The target was the bacterial molybdopterin synthase sulfur carrier subunit.

Target sequence: MNAKVRVLFFGRLKDVTGLEEIYISDVKDVESLKKLLFVKFPKLSQEKFSVAINYEIIFGNENLKDNDEIALIPPVSGG

Starting antibody Fv, with each chain numbered sequentially: VH: QVQLVETGGGLVQPGGSLRLSCEASEIILSDYYMTWVRQAPGKGLEWVSLILEKRPVVLSDSLKGRFTVSRDNSKNTMNLEMNSLRAGDTAVYYCARISENSYYTIDVWGQGTTVTVSS VL: AIQLTQSPSSLSASVGDRVTITCQATHDIGNHLNWYQQKPGKAPKLLIYDASTLQTGVPSRFSGSGFGTTFTFTISSLQPEDIATYFCHQSHSPISIFGPGTKVEIK

A model of the two together, with the target as the first chain:
């Protein structure tokens, strides 16, 4: 089932994307979401970050539900 | 010297609530990722939460629904609201700063504030 | 989730001895393993970050090494003020995971 989600960019990722947030429709899981984001923001594919769904860090691929908030959290080092 | 000072600890009955505050000197908290870490008596360190720019990002699974983290930038403070407290929440609670120099390394710790949940 | 173990759980050594503590991770964490010193009644203090980098102001007798899943912390010449519990900490993700600690005492 495909979802509409809100993606939040933190730290340097705001500069990389030019956005603090974006809504993405028609995605089923985190890996599919990342692929869509990398097409839309090619430089994002070169960044390191962790993913949280609704305030919970995930380590692998997870399914998405409508209205999930997806945070992309870069480490602070490497500036 | 950078200092983090926690306040708000105390004795509380099970089911009760407490609000902890962390105040920083010589740094602006909103420039850093911040974290709460706790340590039960005689036990190791347990991560509680992480807060970024505007909102808490990660809470421990066991604490979801009971604890809320917030930041008041006008007072340069970070807060931990604890509800439905249990004996297992008895611990020293540390406010801590994430380093700018590495991945999510903690480089500055507060002195801690003690929470005791006892019936 | 990533778990850390430490060995030994405690040790006793003489002043001047070389002390070695090992930390094992259940998953590859690169070099994102840190070491903290905690004295009784005090907050932890960062000694080593990124496996081997000495934090500013930390004496050079402390060192660390390792990569991936196995990490080593060494005190080259134990001093009386080094009595403490030492914790490893993985920071490969925003979730902090700590080892159970190693208590170091003087004989």
């Amino acid at each position: 089932m495909n979802a509409k989600v809100r993606v939040l960019f933190f730290g340097r990722l705001k500069d990389v994307t030019g956005l603090e947030e974006i809504y993405i429709s028609d995605v089923k899981d985190v890996e599919s979401l990342k692929k869509l984001l990398f097409v839309k923001f090619p430089k994002l594919s070169q960044e390191k970050f962790s993913v949280a769904i609704n305030y919970e860090i995930i380590f692998g691929n997870e399914n998405l539900k409508d209205n999930d908030e997806i945070a992309l959290i870069p480490p602070v080092s490497g500036g | 010297q950078v200092q983090l000072v926690e306040t708000g600890g105390g004795l509380v009955q099970p089911g009760g609530s407490l609000r902890l505050s962390c105040e920083a000197s010589e740094i602006i908290l909103s420039d850093y990722y911040m974290t709460w870490v706790r340590q039960a008596p005689g036990k190791g360190l347990e991560w509680v939460s992480l807060i970024l720019e505007k909102r808490p990002v990660v809470l421990s699974d066991s604490l979801k629904g009971r604890f809320t983290v917030s930041r008041d930038n006008s007072k340069n403070t970070m807060n931990l609201e604890m509800n439905s407290l249990r004996a297992g929440d008895t611990a020293v609670y540390y406010c801590a700063r994430i380093s700018e120099n590495s991945y999510y390394t903690i480089d500055v710790w507060g002195q801690g504030t003690t929470v005791t949940v006892s019936s | 989730a990533i778990q850390l173990t430490q060995s030994p759980s405690s040790l006793s050594a003489s002043v001047g001895d070389r002390v070695t503590i090992t930390c094992q991770a259940t998953h590859d964490i690169g070099n994102h393993l840190n070491w903290y010193q905690q004295k009784p009644g005090k907050a932890p203090k960062l000694l080593i970050y990124d496996a081997s980098t000495l934090q500013t102001g930390v004496p050079s007798r402390f060192s660390g090494s390792g990569f991936g899943t196995t990490f080593t912390f060494t005190i080259s010449s134990l001093q009386p003020e080094d009595i403490a519990t030492y914790f490893c900490h993985q920071s490969h993700s925003p979730i902090s995971i700590f080892g159970p600690g190693t208590k170091v005492e003087i004989k």

All structures were predicted, and every effect on binding was judged from those models rather than measured.

With heavy-chain p.Ile98Gln + light-chain p.His92Tyr, the modelled interface improved, and both edits were kept. Heavy-chain position 98 lost a marginal contact with target Val76. Light-chain Tyr92 just reached target Lys48, where the shorter histidine had made no steady contact, and heavy-chain Val58 gained packing against target Tyr55. The extra reach may have helped, but the edits were not tested separately.

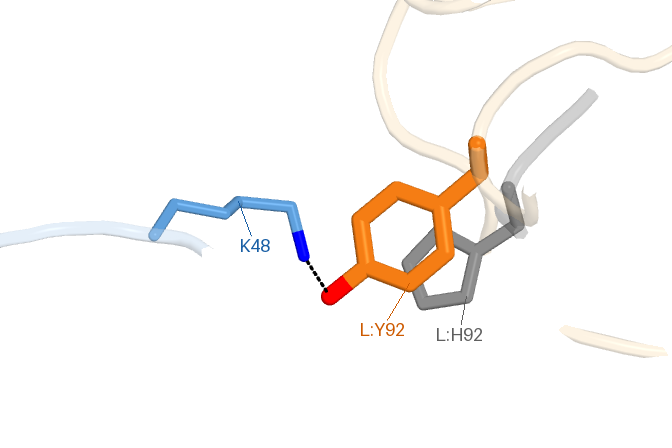
Light-chain p.His92Tyr beside target Lys48, with the old side chain gray, the new one orange and the target blue. These views use one predicted model apiece and draw its polar contacts as dashes; the text follows the consensus of the predictions, so the two can differ.

Heavy-chain p.Pro56Leu + light-chain p.Ser93Glu gave a better predicted binder and became the best design so far. In CDR-H2, proline had contacted only target Tyr55, whereas leucine also reached Phe10 and Ile73, a plausible gain from a longer side chain on a hydrophobic surface. Light-chain Glu93 made less contact with target Phe59 than serine had. Heavy-chain Tyr33 gained a hydrogen bond to the target Val76 backbone but lost its packing on Ile73.

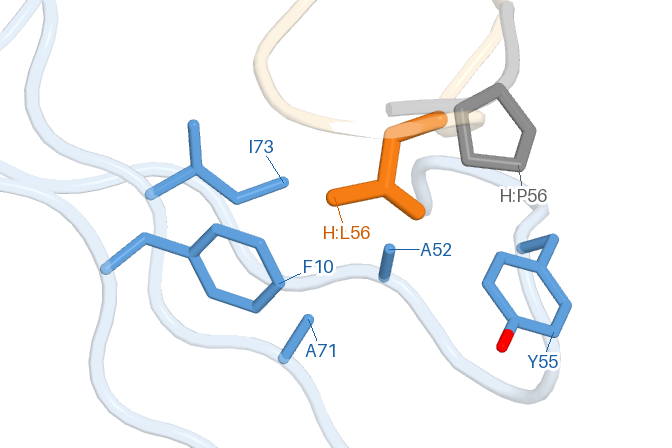
Heavy-chain p.Pro56Leu near target Phe10, Tyr55 and Ile73, with the old binder laid onto the new pose.

The combination heavy-chain p.Glu53Gln + light-chain p.Glu93Arg was computed to be strongly unfavorable. Heavy-chain Glu53 had rested against target Phe10 and hydrogen-bonded to the Gly11 backbone, while light-chain Glu93 only grazed Phe59. The variant could not be placed reliably on the target. Removing two negative charges and adding a positive one may have suited a site bearing Arg6, Lys14 and Lys48 poorly.

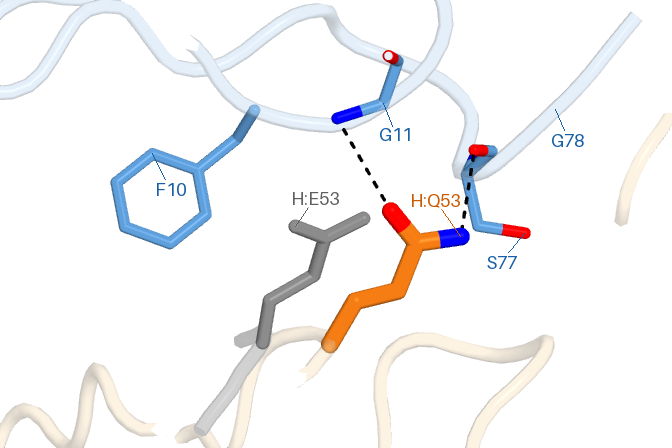
Heavy-chain p.Glu53Gln with target Phe10, Gly11, Ser77 and Gly78.

Heavy-chain p.Tyr33Trp + light-chain p.Ile95His was expected to hurt and was dropped. Tyr33 in CDR-H1 had hydrogen-bonded to the backbone of target Pro74 and Val76. Tryptophan still lay against that loop but made neither bond, suggesting that a larger ring could not make up for the missing hydroxyl. Light-chain His95 kept the contact with target Phe59, though its greater polarity may also have mattered.

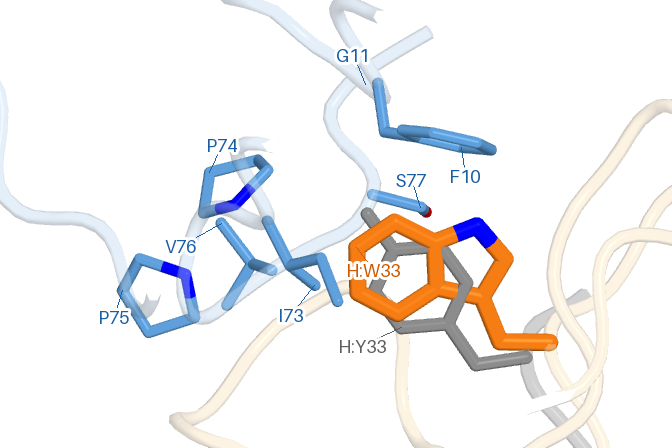
Heavy-chain p.Tyr33Trp beside target Ile73 to Ser77, with the old binder laid onto the new pose.

The modelled interface improved with heavy-chain p.Val58Ala + p.Gln98Ile + p.Tyr104Phe, and all three were carried forward. In CDR-H3, Phe104 gave up the tyrosine's hydrogen bond to target Ser50 but added packing on Ile73, keeping both the packing and the backbone hydrogen bond with Pro75. A wholly nonpolar ring may fit this patch better. Heavy-chain Ala58 still contacted target Ile57, and heavy-chain Leu50 now reached Ile73. The restored Ile98 made no steady contact, so the earlier glutamine appeared dispensable.

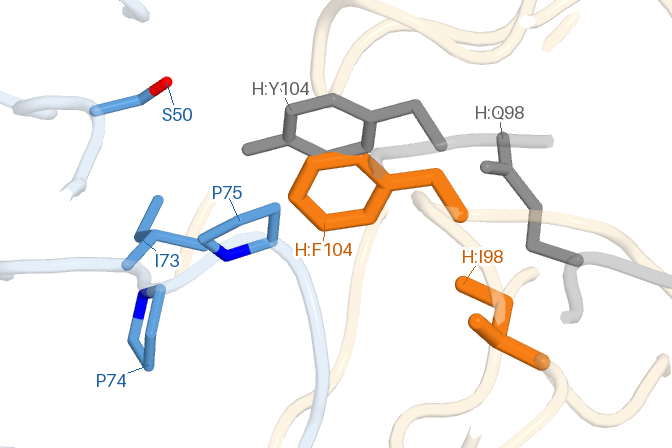
Heavy-chain p.Tyr104Phe + p.Gln98Ile with target Ser50, Ile73, Pro74 and Pro75.

Heavy-chain p.Leu50Ile + p.Arg55Gln produced a poorer predicted binder. Ile50 lost the leucine's contact with target Ile73 and only brushed Ile57. Arg55 had sat near the like-charged target Arg6, but its long side chain had also covered Leu8 and Phe10, which glutamine did not. The binder shifted, and heavy-chain Glu53 lost its bond to target Gly11. Any relief of charge repulsion was apparently outweighed by these losses.

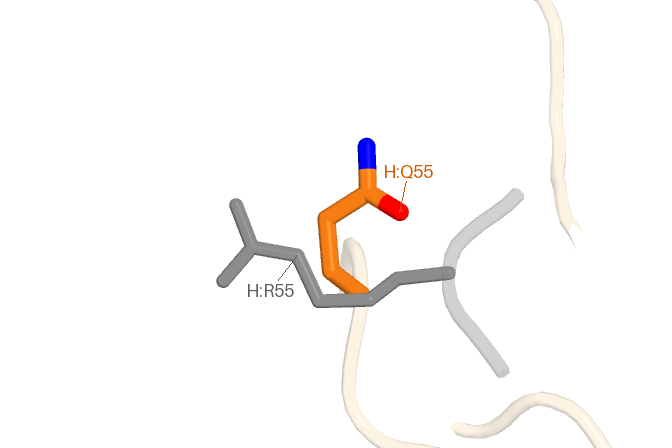
Heavy-chain p.Arg55Gln, with the old binder laid onto the new pose and no target residue close enough to draw.

With heavy-chain p.Ile28Thr + p.Asn101Leu + light-chain p.Ile95Pro, the modelled interface deteriorated. Neither new heavy-chain residue contacted the target steadily. In CDR-L3, Pro95 lay against target Phe59, where isoleucine had contacted Ile57. The binding position moved, separating heavy-chain Leu50 from target Ile73 and heavy-chain Leu52 from Phe10. A second proline directly after light-chain Pro94 may have reshaped the loop, though its effect was not isolated.

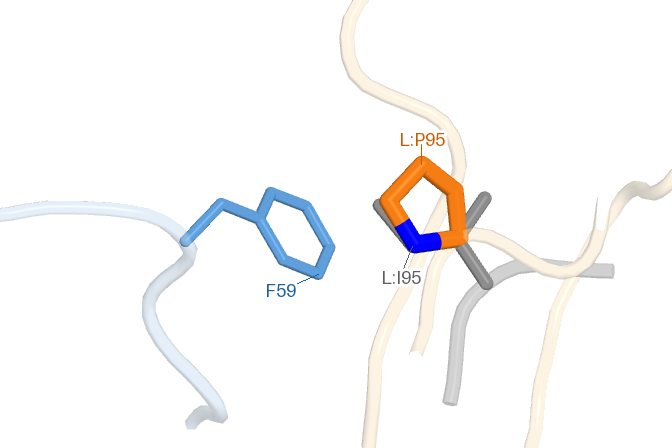
Light-chain p.Ile95Pro beside target Phe59, with the old binder laid onto the new pose.

Heavy-chain p.Glu53Gly + p.Phe104Tyr + light-chain p.Pro94Val was expected to hurt badly. Glycine removed everything Glu53 had supplied: packing on target Phe10, the hydrogen bond to Gly11 and a salt bridge with Lys14. Heavy-chain Tyr104 hydrogen-bonded to the target Ile73 backbone, and light-chain Val94 kept the proline's contacts with Ser50 and Ile57. Since tyrosine had been tolerated at position 104 before, losing the glutamate was the likeliest main cause.

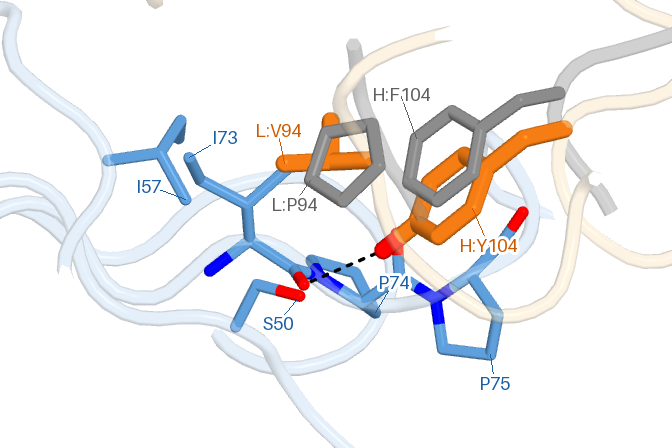
Heavy-chain p.Phe104Tyr + light-chain p.Pro94Val with target Ser50, Ile57 and Ile73 to Pro75.

A much poorer predicted binder came from heavy-chain p.Val57Ile + p.Tyr103Leu + p.Phe104Met. Val57 had nestled against target Phe10 and Ile73, Tyr103 against Lys48 and Pro75, and Phe104 against Ile73 and Pro75. No dependable model of the complex emerged. All three replacements were hydrophobic, so shape probably mattered: two flat rings were lost around the target's proline, and isoleucine may have crowded the valine's place.

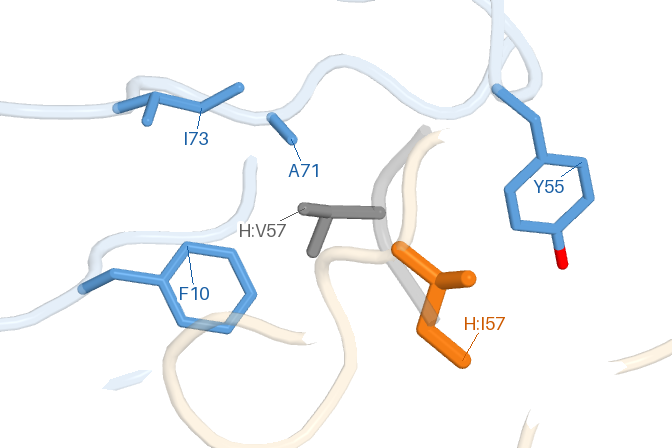
Heavy-chain p.Val57Ile near target Phe10, Tyr55, Ala71 and Ile73, with the variant laid onto the earlier pose.

Heavy-chain p.Glu53Asp + light-chain p.Glu93Arg + p.Pro94Gln was computed to be highly unfavorable, leaving the binding position uncertain. Aspartate kept the charge but, being one carbon shorter, may have been unable to engage both target Gly11 and Lys14. The light-chain edits also replaced residues that had packed on target Phe59, Ser50 and Ile57. Because this variant shared Arg93 with the Gln53 variant, neither result could be assigned to heavy-chain position 53 alone.

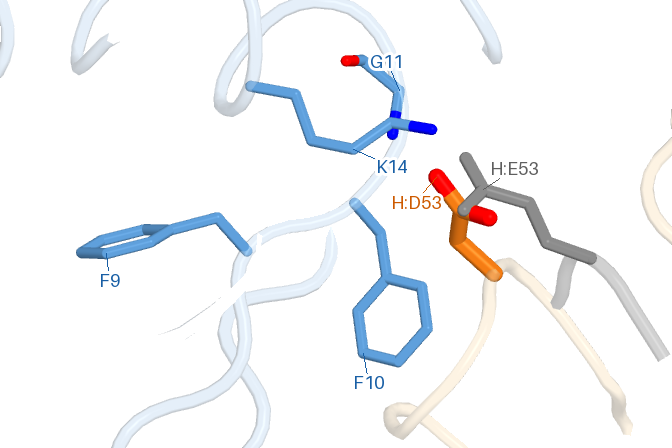
Heavy-chain p.Glu53Asp near target Phe10, Gly11 and Lys14, with the variant laid onto the earlier pose.

The modelled interface deteriorated sharply with heavy-chain p.Leu59Ile + p.Tyr103Arg + light-chain p.Tyr92Trp, and no convincing arrangement was found. Heavy-chain Tyr103 had covered target Lys48 and Pro75, so arginine would have exchanged ring packing for a positive charge beside the lysine. Heavy-chain Leu59 had bonded to target Tyr55 through its backbone, which isoleucine could in principle preserve. Light-chain Tyr92 had only skimmed Lys48.

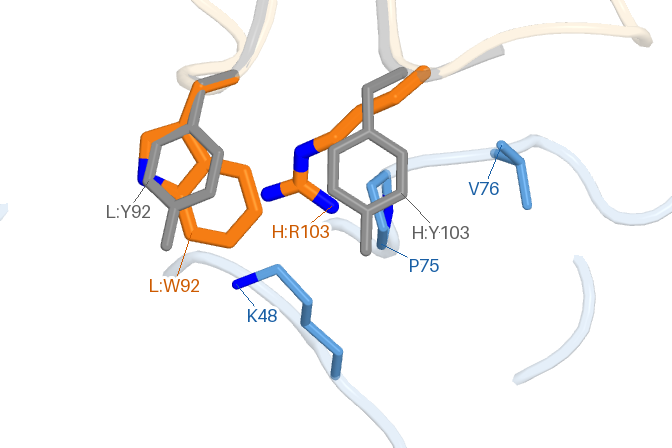
Heavy-chain p.Tyr103Arg + light-chain p.Tyr92Trp near target Lys48, Pro75 and Val76, with the variant laid onto the earlier pose.

Heavy-chain p.Leu52His + p.Arg55Gln + p.Phe104Leu made a far poorer predicted binder. Leu52 had bridged target Phe10 and Ile73, Arg55 had covered Leu8 and Phe10, and Phe104 had lain on Ile73 and Pro75. The new complex was too uncertain to assign contacts. More polar or smaller replacements probably weakened the same hydrophobic patch from several sides.

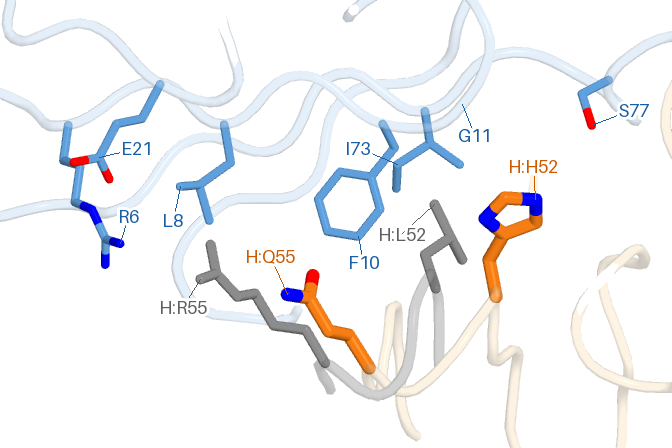
Heavy-chain p.Arg55Gln + p.Leu52His with nearby target residues including Arg6, Leu8, Phe10 and Ile73.

Heavy-chain p.Tyr33Val + p.Arg55Ala + p.Asn101Leu was computed to be very unfavorable and yielded no trustworthy complex. Valine could not supply the hydrogen bonds Tyr33 had made to target Pro74 and Val76, and alanine lacked the reach of Arg55 across Leu8 and Phe10. Asn101 had been only marginally in contact with Val76, so the two shortened side chains were the more likely causes.

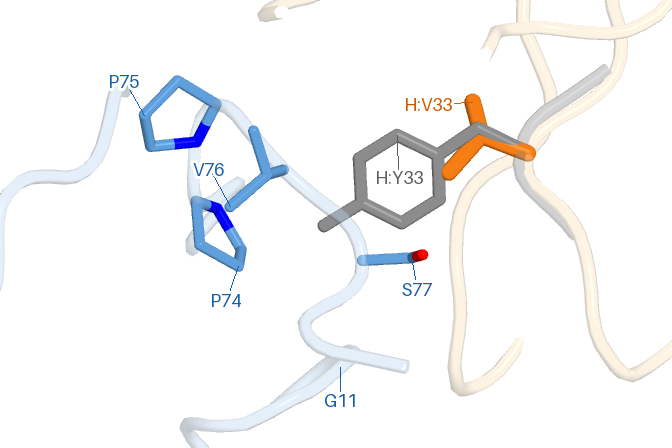
Heavy-chain p.Tyr33Val near target Gly11 and Pro74 to Ser77, with the variant laid onto the earlier pose.

Heavy-chain p.Lys54Gly + p.Asn101Leu + light-chain p.Leu33Phe was expected to help greatly and became the best design so far. Heavy-chain position 54 and light-chain position 33 made no steady target contact before or after, and Leu101 only brushed the target's Val76 to Gly78 tail. Nearby, heavy-chain Tyr103 gained a backbone hydrogen bond with Val76, while heavy-chain Tyr33 lost its bond to that residue. Light-chain Tyr92 now packed against and hydrogen-bonded to target Lys48.

The edited residues' own contacts did not explain so large a gain, which may have come from loop positioning or from removing a positive charge. Leu101 had also appeared in two unfavorable variants, so its contribution remained unclear.

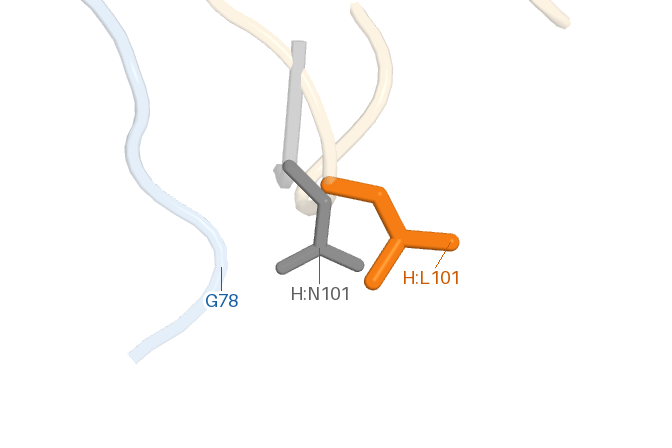
Heavy-chain p.Asn101Leu beside target Gly78.

With heavy-chain p.Leu56Pro + p.Glu100Ile + p.Tyr103Ile, the modelled interface deteriorated markedly. Ile103 kept contact with target Pro75 but lost the packing on Lys48 and the new backbone bond with Val76, again suggesting a need for the tyrosine. Pro56 still met target Tyr55, and Ile100, like the glutamate, only grazed Val76 and Ser77. Heavy-chain Leu50 and Leu52 both lost contact with target Ile73.

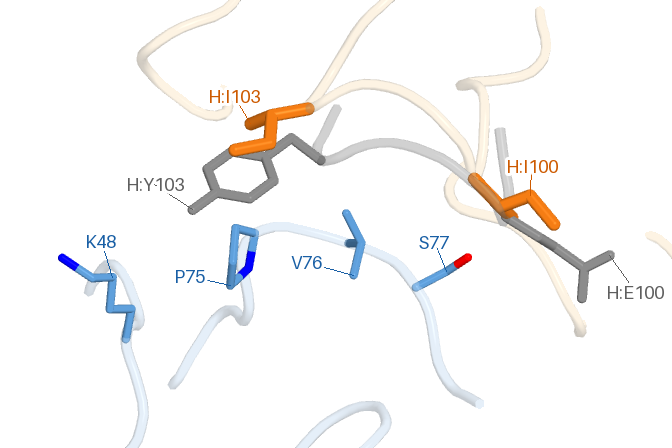
Heavy-chain p.Tyr103Ile + p.Glu100Ile with target Lys48, Pro75, Val76 and Ser77.

Heavy-chain p.Ala58Gly + light-chain p.Glu93Thr left predicted binding about the same and was not adopted. Gly58 made only faint contact with target Ile57, but heavy-chain Trp47 now packed there, perhaps compensating for the missing methyl group. Light-chain Thr93 contacted target Phe59 as glutamate had, suggesting that this position did not need a negative charge.

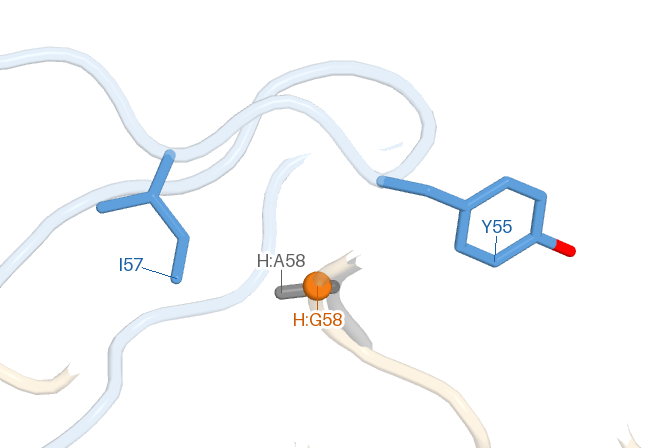
Heavy-chain p.Ala58Gly beside target Tyr55 and Ile57.

The best design overall carried heavy-chain p.Lys54Gly + p.Pro56Leu + p.Val58Ala + p.Asn101Leu + p.Tyr104Phe and light-chain p.Leu33Phe + p.His92Tyr + p.Ser93Glu. It was a far better predicted binder than the starting antibody, with a confidently modelled interface.

Final sequence: VH: QVQLVETGGGLVQPGGSLRLSCEASEIILSDYYMTWVRQAPGKGLEWVSLILEGRLVALSDSLKGRFTVSRDNSKNTMNLEMNSLRAGDTAVYYCARISELSYFTIDVWGQGTTVTVSS VL: AIQLTQSPSSLSASVGDRVTITCQATHDIGNHFNWYQQKPGKAPKLLIYDASTLQTGVPSRFSGSGFGTTFTFTISSLQPEDIATYFCHQSYEPISIFGPGTKVEIK

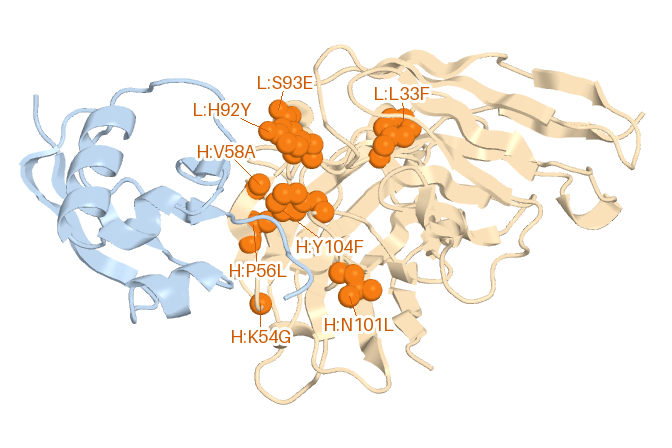
The final complex, with the target pale blue, the binder pale orange and side chains that differ from the start as orange spheres.

The predictions favored close nonpolar coverage of target Phe10 and Ile73, provided by heavy-chain Leu50, Leu52, Val57 and Phe104. Beside this patch, they favored a glutamate at heavy-chain position 53, reaching target Gly11 and Lys14. Heavy-chain Arg55 was preferred despite its proximity to target Arg6, since it covered Leu8 and Phe10 and, in the final model, formed a salt bridge with Glu69.

Along the target's Pro74 to Val76 loop, the models favored aromatic residues and hydrogen bonds to the backbone, supplied by heavy-chain Tyr33 and Tyr103, with Phe104 against Pro75. Tyrosines at heavy-chain position 103 and light-chain position 92 suited target Lys48. Light-chain Pro94 and Ile95 covered the Ile57 and Phe59 region, while heavy-chain Leu56 and the Leu59 backbone held target Tyr55. Heavy-chain position 58 accepted small residues, and light-chain position 93 accepted serine, glutamate or threonine.

Because edits always came in groups, the preferences at single positions remained inferences. On that basis, the predictions argued against replacing heavy-chain Glu53 or Tyr33, shortening Arg55, removing the rings at heavy-chain positions 103 and 104, making the hydrophobic patch more polar, or introducing arginine at heavy-chain position 103 or light-chain position 93.